# Reading a minibinder interface on a DUF3539 protein

A proline set in a strand, an uncommon place for its rigid ring, marks the binding site on our target, a DUF3539 family protein from Cyanobacteriota. The binder is a helical minibinder of 92 residues. All structures and binding outcomes here are computed predictions, and none has been measured in the laboratory.

Target sequence: MSETYLNHPTFGLLFRVCVVDENKELFTTLYAQRLFFLVTTRGDGITCEPIGRADARFLVENRLRVLRRMGQSQEYDQLVVIHQRTF

Starting binder: SLQKQIYRSLFKAARVYTRSEDYDALLVVLEQMEDHVKKYGADKKIARKALKVLRKVKKLVRKQAKKGGPPSKEQRKAMKALRKAMKALAAQ

Structure prediction before any mutation:
Amino acid sequence: MSETYLNHPTFGLLFRVCVVDENKELFTTLYAQRLFFLVTTRGDGITCEPIGRADARFLVENRLRVLRRMGQSQEYDQLVVIHQRTF
Amino acid sequence: SLQKQIYRSLFKAARVYTRSEDYDALLVVLEQMEDHVKKYGADKKIARKALKVLRKVKKLVRKQAKKGGPPSKEQRKAMKALRKAMKALAAQ
Repeated sequence: MSETYLNHPTFGLLFRVCVVDENKELFTTLYAQRLFFLVTTRGDGITCEPIGRADARFLVENRLRVLRRMGQSQEYDQLVVIHQRTF
Repeated sequence: SLQKQIYRSLFKAARVYTRSEDYDALLVVLEQMEDHVKKYGADKKIARKALKVLRKVKKLVRKQAKKGGPPSKEQRKAMKALRKAMKALAAQ
């Protein structure tokens, strides 16, 4: 189970949105003017790369398609709620 | 140093949100830059110059947010000036 949140030294508290790839996850800020970050996890650390809102939305929608195809109904339903609240 | 890393992170985010035309997010990043320069800008002369450029960039970004589309030439020039000012501030 991956971390629900990260404390970024520059941008403060980030919340996990979804898995993007084997070692990549999408995070966002709590505030109304959301920033988005692609977080890559490696053995000895993490990197956080900012990404645009449209790219973030595409990644979430792609993950929703994957979850539906795989029959992961619980994770799918959870991500649908997050998608509606974030975008 | 930690201050250099913070300025690099702020500028990197500003470039990403400019390229993605996410002007609301860009304004958030610019406000964070402004707050950081006010609080931690060691050289007062360099900090004042950076704040002046930041105010100009914010004004141009607000104009472009209303029009939509890619950044204007004036916005691109102001962003270059901001990069120079942030580099100078990070060198302190």

The proline is target Pro50, and Lys12, Ala13, Val16 and Tyr17 of the binder's first helix gather around it. Earlier in that helix, Ser9 and Leu10 meet the target loop carrying Thr10 and Phe11. Binder Asp22, in the following loop, hydrogen bonds to the backbone of target Arg53, and the second helix lies against target Gln33, Leu35 and Phe11.

Each mutant is made from the best design so far and compared with it.

## The first helix and the adjoining loop

Carrying serine 9 to tryptophan, the binder is predicted to interact far more weakly than the starting design. The small serine rests against target Thr10, whereas the mutant cannot be placed reliably on the target. The indole may be too large to fit beside this loop.

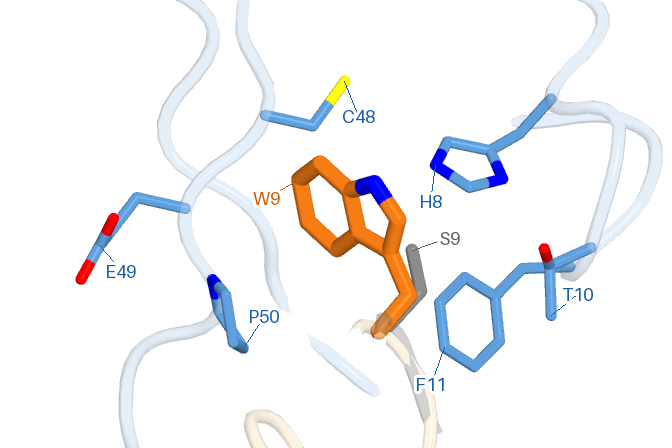
Serine 9 to tryptophan near target Thr10 and Phe11, with the old side chain in gray, the new one in orange and target residues in blue. Only one of the repeated predictions is pictured each time, with dashes for its possible hydrogen bonds; some don't hold up in repeat predictions, and the text doesn't count them.

Changing aspartate 22 to tryptophan makes predicted binding much weaker. The aspartate hydrogen bonds to the backbone of target Arg53, and tryptophan has no side-chain oxygen to accept such a bond. That loss may contribute, although the mutant's position is too uncertain to show new contacts.

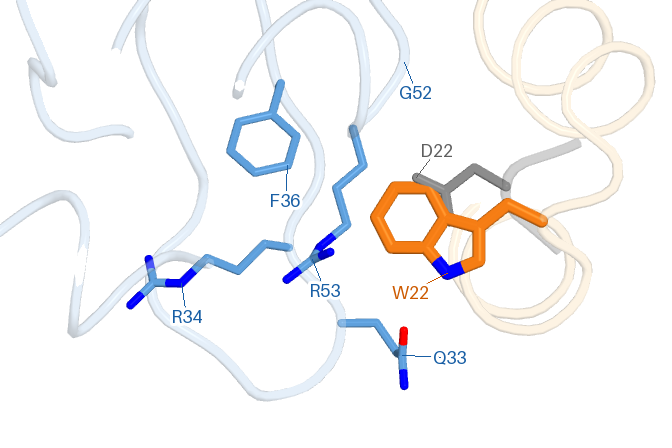
Aspartate 22 to tryptophan, with target Arg34, Phe36, Gly52 and Arg53.

With lysine 12 changed to phenylalanine, the interaction is expected to be strongly disfavoured. Lysine lays its hydrocarbon stem on target Pro50 and forms a salt bridge with target Glu49. No dependable arrangement emerges for the mutant, plausibly because a neutral ring cannot replace the charge pair.

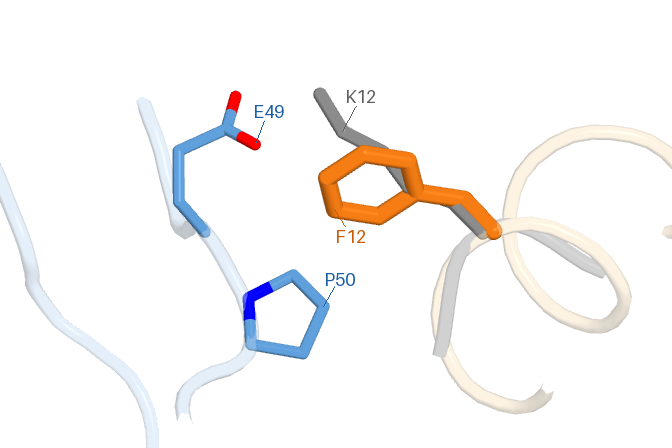
Lysine 12 to phenylalanine, laid onto the earlier design's pose beside target Glu49 and Pro50.

With valine 16 changed to isoleucine, the binder forms a weaker modelled interaction than the best design so far. Valine fits against target Pro50 and Ile51, while the isoleucine's contacts remain uncertain. Both are branched and hydrophobic, so there may be little room for an extra carbon.

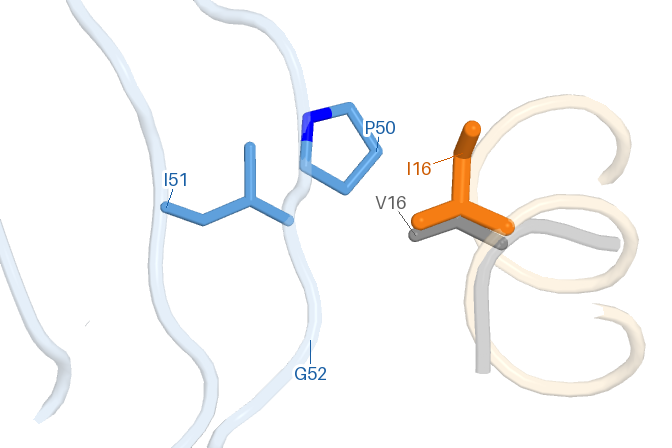
Valine 16 to isoleucine, facing target Pro50, Ile51 and Gly52.

Changing aspartate 22 to isoleucine makes computed binding far weaker. A hydrocarbon replaces the residue that bonds to the backbone of target Arg53, and the complex becomes poorly defined. Losing that bond is again a possible cause.

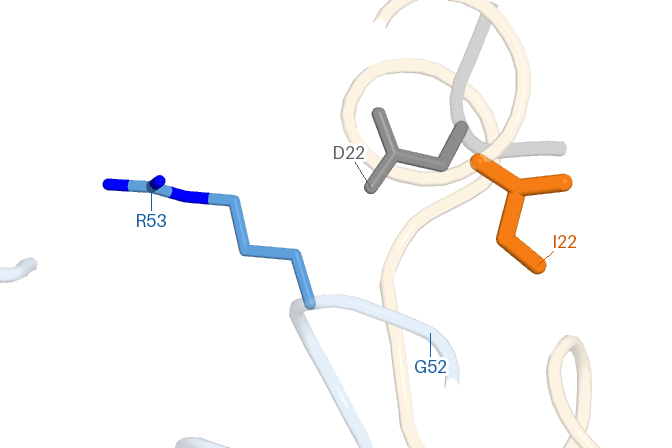
Aspartate 22 to isoleucine, overlaid on the earlier design's pose near target Gly52 and Arg53.

## Along the paired helices

In the histidine 36 to arginine mutant, the predicted interaction is essentially unaffected. Neither side chain keeps a lasting contact with the target from this part of the second helix, which probably explains the indifference. Histidine stays.

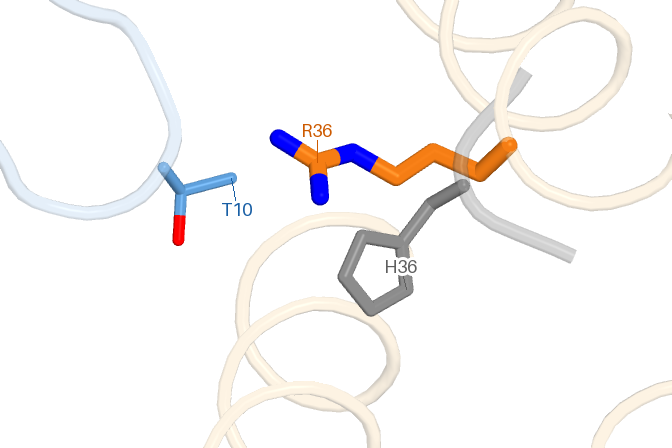
Histidine 36 to arginine, shown with target Thr10.

Carrying valine 29 to phenylalanine, the binder is expected to hold the target far more weakly. This second-helix valine touches target Leu35, and the mutant has no trustworthy placement. Phenylalanine is also hydrophobic, so its size or shape is the likelier difficulty.

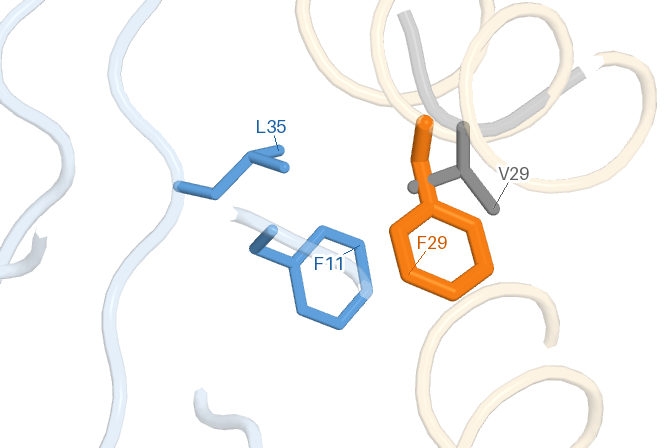
Valine 29 to phenylalanine, with target Phe11 and Leu35.

Changing valine 16 to serine makes predicted binding much weaker. A small hydroxyl side chain offers little to replace valine's packing against target Pro50 and Ile51, and the mutant's own contacts cannot be read reliably. Taken with isoleucine, this suggests that the position needs both hydrophobicity and a particular size.

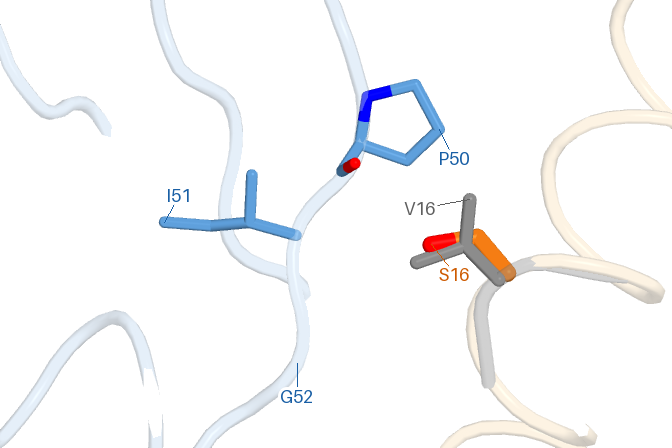
Valine 16 to serine, superimposed on the earlier design's pose beside target Pro50 and Ile51.

## The target loop around Thr10

With serine 9 changed to aspartate, the modelled interaction is strongly favoured. Serine only rests against target Thr10, but aspartate also hydrogen bonds to it and reaches target Phe11. Binder Leu10 and Gln32 lose their contacts with Phe11, a cost apparently outweighed by a compact hydrogen bond acceptor at the loop. This mutant becomes the best design so far.

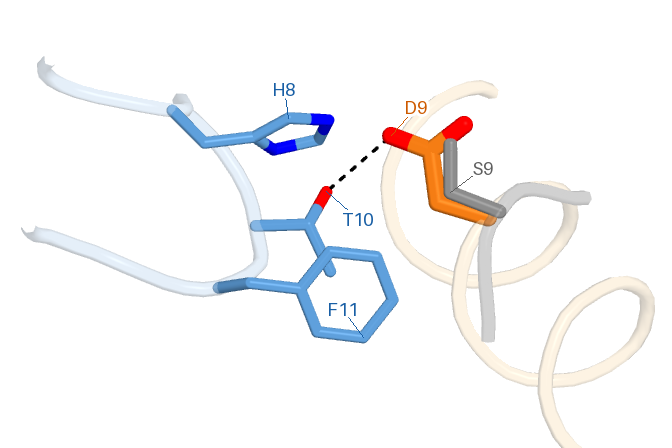
Serine 9 to aspartate, beside target His8, Thr10 and Phe11.

Carrying aspartate 9 to alanine, the binder forms a far weaker predicted interaction. Alanine still touches target Thr10 but gives up the hydrogen bond and the contact with target Phe11. Binder Leu10 and Gln32 return to Phe11, which seems a poor substitute. Aspartate stays.

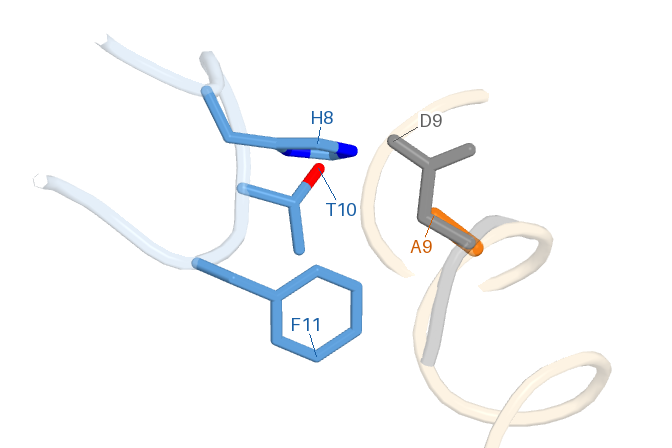
Aspartate 9 to alanine, beside target His8, Thr10 and Phe11.

## The second helix and the supporting fold

Changing leucine 54 to isoleucine makes computed binding stronger. Neither residue has a persistent target contact from this position in the third helix, although binder Asp22 now settles against target Gly52. A subtle adjustment of the fold is possible, but the contacts do not establish the cause. Ile54 is carried forward with Asp9.

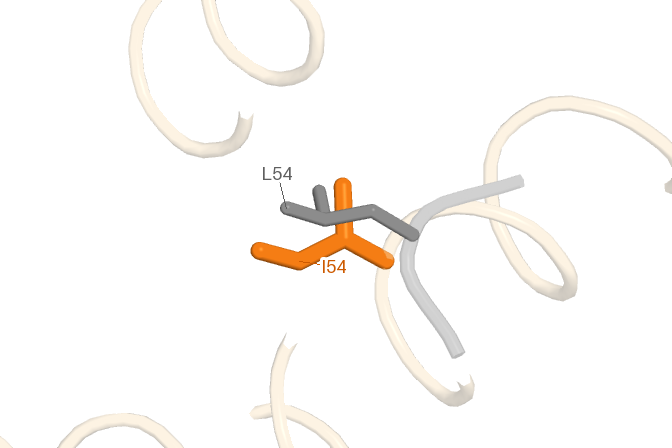
Leucine 54 to isoleucine, with no target residue near enough to draw.

In the alanine 25 to aspartate mutant, the interaction is predicted to be disfavoured. Alanine, in the second helix, only grazes target Arg34 and Leu35. Aspartate hydrogen bonds to target Gln33, touches Leu35 and forms a salt bridge with Arg53. Meanwhile, binder Asp22 loses target Gly52 and binder Val28 loses target Leu35. The new polar contacts may not repay the disturbed packing and the cost of stripping water from a charge, and alanine is retained.

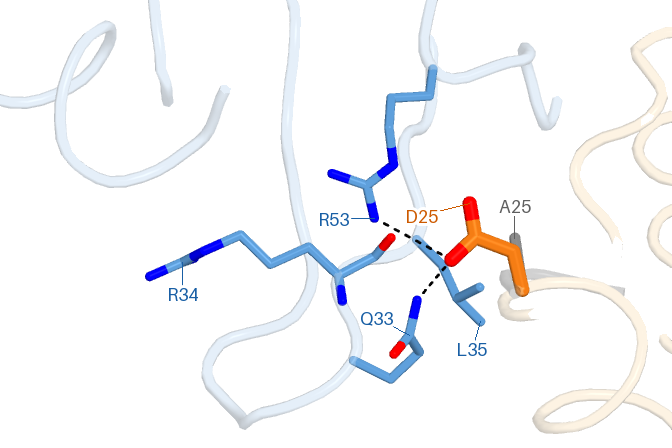
Alanine 25 to aspartate, among target Gln33, Arg34, Leu35 and Arg53.

## The target loops at Thr10 and Gln33

With aspartate 9 changed back to serine, the binder's modelled interaction is far weaker than that of the best design so far. Serine keeps touching target Thr10 but loses the hydrogen bond and target Phe11, while binder Asp22 leaves target Gly52. Aspartate's predicted advantage therefore holds with Ile54 present.

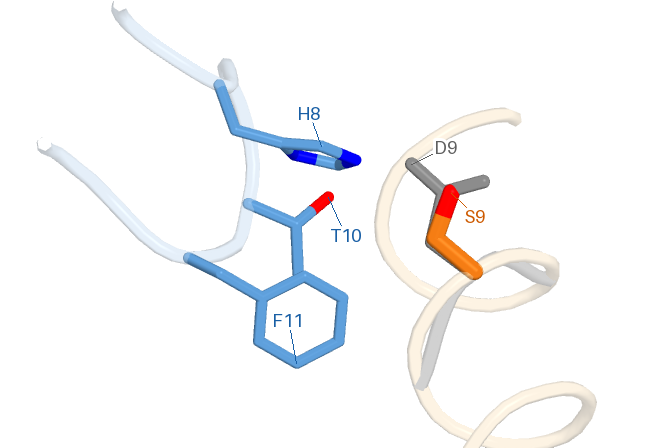
Aspartate 9 to serine, near target His8, Thr10 and Phe11.

Changing aspartate 9 to asparagine makes predicted binding much weaker. Asparagine has nearly the same shape and still hydrogen bonds to target Thr10, yet it misses target Phe11, and binder Asp22 again leaves target Gly52. A hydrogen bond alone seems insufficient, which points to the charge or geometry of the carboxylate.

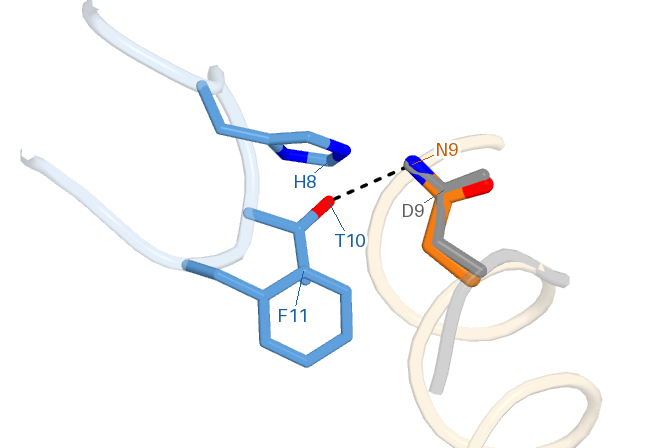
Aspartate 9 to asparagine, near target His8, Thr10 and Phe11.

With valine 28 changed to isoleucine, the computed interaction is about the same. Valine lies against target Gln33 and Leu35, whereas isoleucine keeps only Leu35. Binder Gln32 gains a hydrogen bond to the backbone of target Thr10, so the differences may cancel. Valine stays.

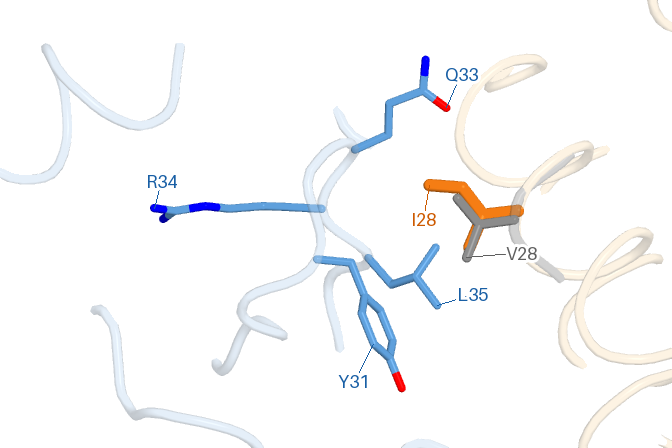
Valine 28 to isoleucine, with target Tyr31, Gln33 and Leu35.

## The binder loop and the start of the second helix

Carrying aspartate 22 to leucine, the binder is predicted to interact far more weakly. Leucine keeps the contact with target Gly52 but loses the bond to the backbone of target Arg53. The disturbance appears to spread: binder Tyr17 stops packing against target Pro50, Ile51 and Gly52, despite gaining a hydrogen bond to the Ile51 backbone.

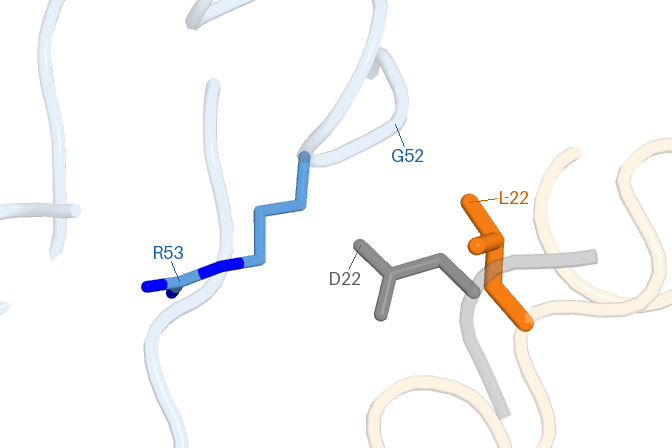
Aspartate 22 to leucine, next to target Gly52 and Arg53.

Changing aspartate 22 to asparagine makes modelled binding much weaker. The amide merely brushes target Arg53, without the backbone bond or the contact with target Gly52. As at binder position 9, a neutral residue of similar shape seems unable to stand in for a carboxylate.

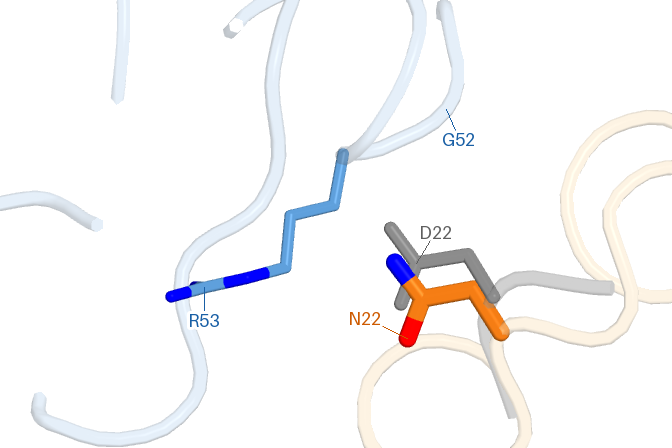
Aspartate 22 to asparagine, next to target Gly52 and Arg53.

In the aspartate 22 to tyrosine mutant, the interaction is expected to be roughly unchanged. Tyrosine trades the bond to the target's Arg53 backbone for one to its Arg34 backbone, and spreads across target Arg34, Phe36, Gly52 and Arg53. Aspartate stays, but the tie suggests that this position needs a bond to the target backbone more than a charge. Tryptophan, tried on the starting design, may lack the geometry that tyrosine's hydroxyl provides.

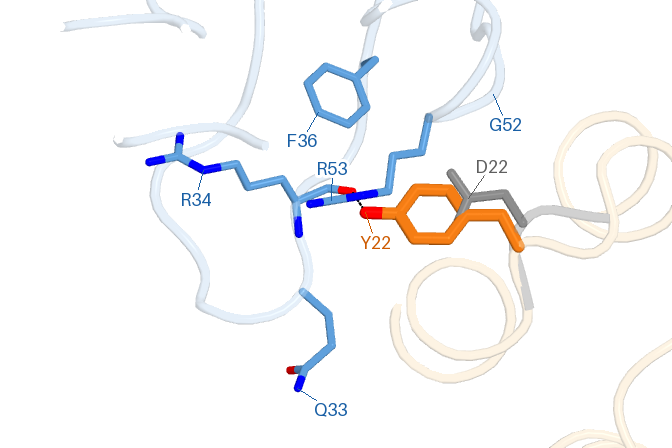
Aspartate 22 to tyrosine, among target Arg34, Phe36, Gly52 and Arg53.

Carrying leucine 26 to alanine, the binder forms a stronger predicted interaction than the best design so far. Neither side chain consistently touches the target from this second-helix position. Elsewhere, binder Leu10 regains target Phe11, and binder Gln32 hydrogen bonds to the backbone of target Thr10. The smaller residue may let the helices sit differently against that loop, and the change is kept.

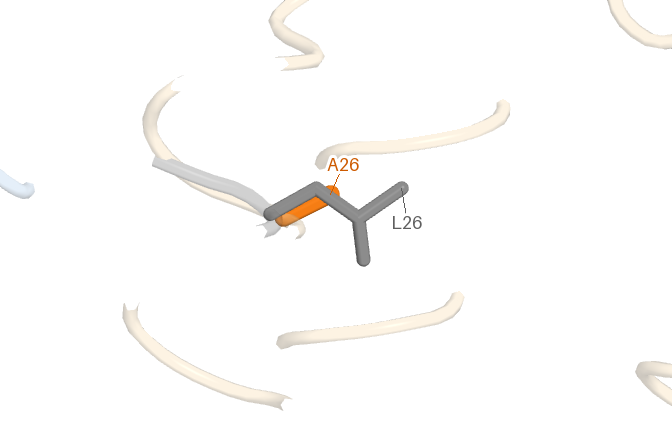
Leucine 26 to alanine, with no target residue near enough to draw.

## What this target wants from a binder

The best design overall combines serine 9 to aspartate, leucine 54 to isoleucine and leucine 26 to alanine. It is predicted to bind far better than the start, with a confidently modelled interface.

Final binder: SLQKQIYRDLFKAARVYTRSEDYDAALVVLEQMEDHVKKYGADKKIARKALKVIRKVKKLVRKQAKKGGPPSKEQRKAMKALRKAMKALAAQ

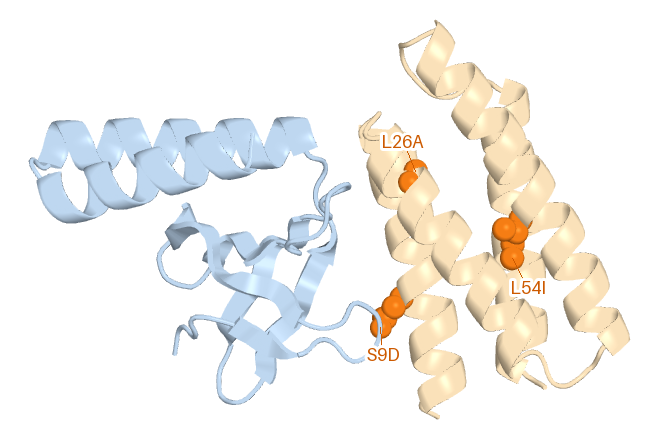
The whole final complex, with the target in pale blue, the binder in pale orange and the side chains that differ from the start as orange spheres.

The predictions favour polar anchors around a closely fitted hydrophobic patch. At binder position 9 they favour aspartate against target Thr10 and Phe11, well ahead of serine, alanine or asparagine. At position 22 they favour a side chain that bonds to the target backbone, either aspartate to Arg53 or tyrosine to Arg34. At position 12 they favour lysine, paired with target Glu49, over phenylalanine.

Between these anchors, the modelled packing suits valine at binder position 16 against target Pro50, valine at 29 against target Leu35, and valine or isoleucine at 28. Binder Ala13 touches target Phe11 and Pro50, while binder Tyr17 spans target Leu35 and Pro50 to Gly52 and bonds to the Phe36 backbone. Both look central, though no mutant tests them. Away from direct contact, the predictions favour binder Ala26 and Ile54, probably through the fold.

The changes to avoid, by these predictions, are large rings at binder positions 9, 12 and 29, a larger or polar residue at 16, aspartate at 25, and any replacement at 22 that gives up bonding to the target backbone.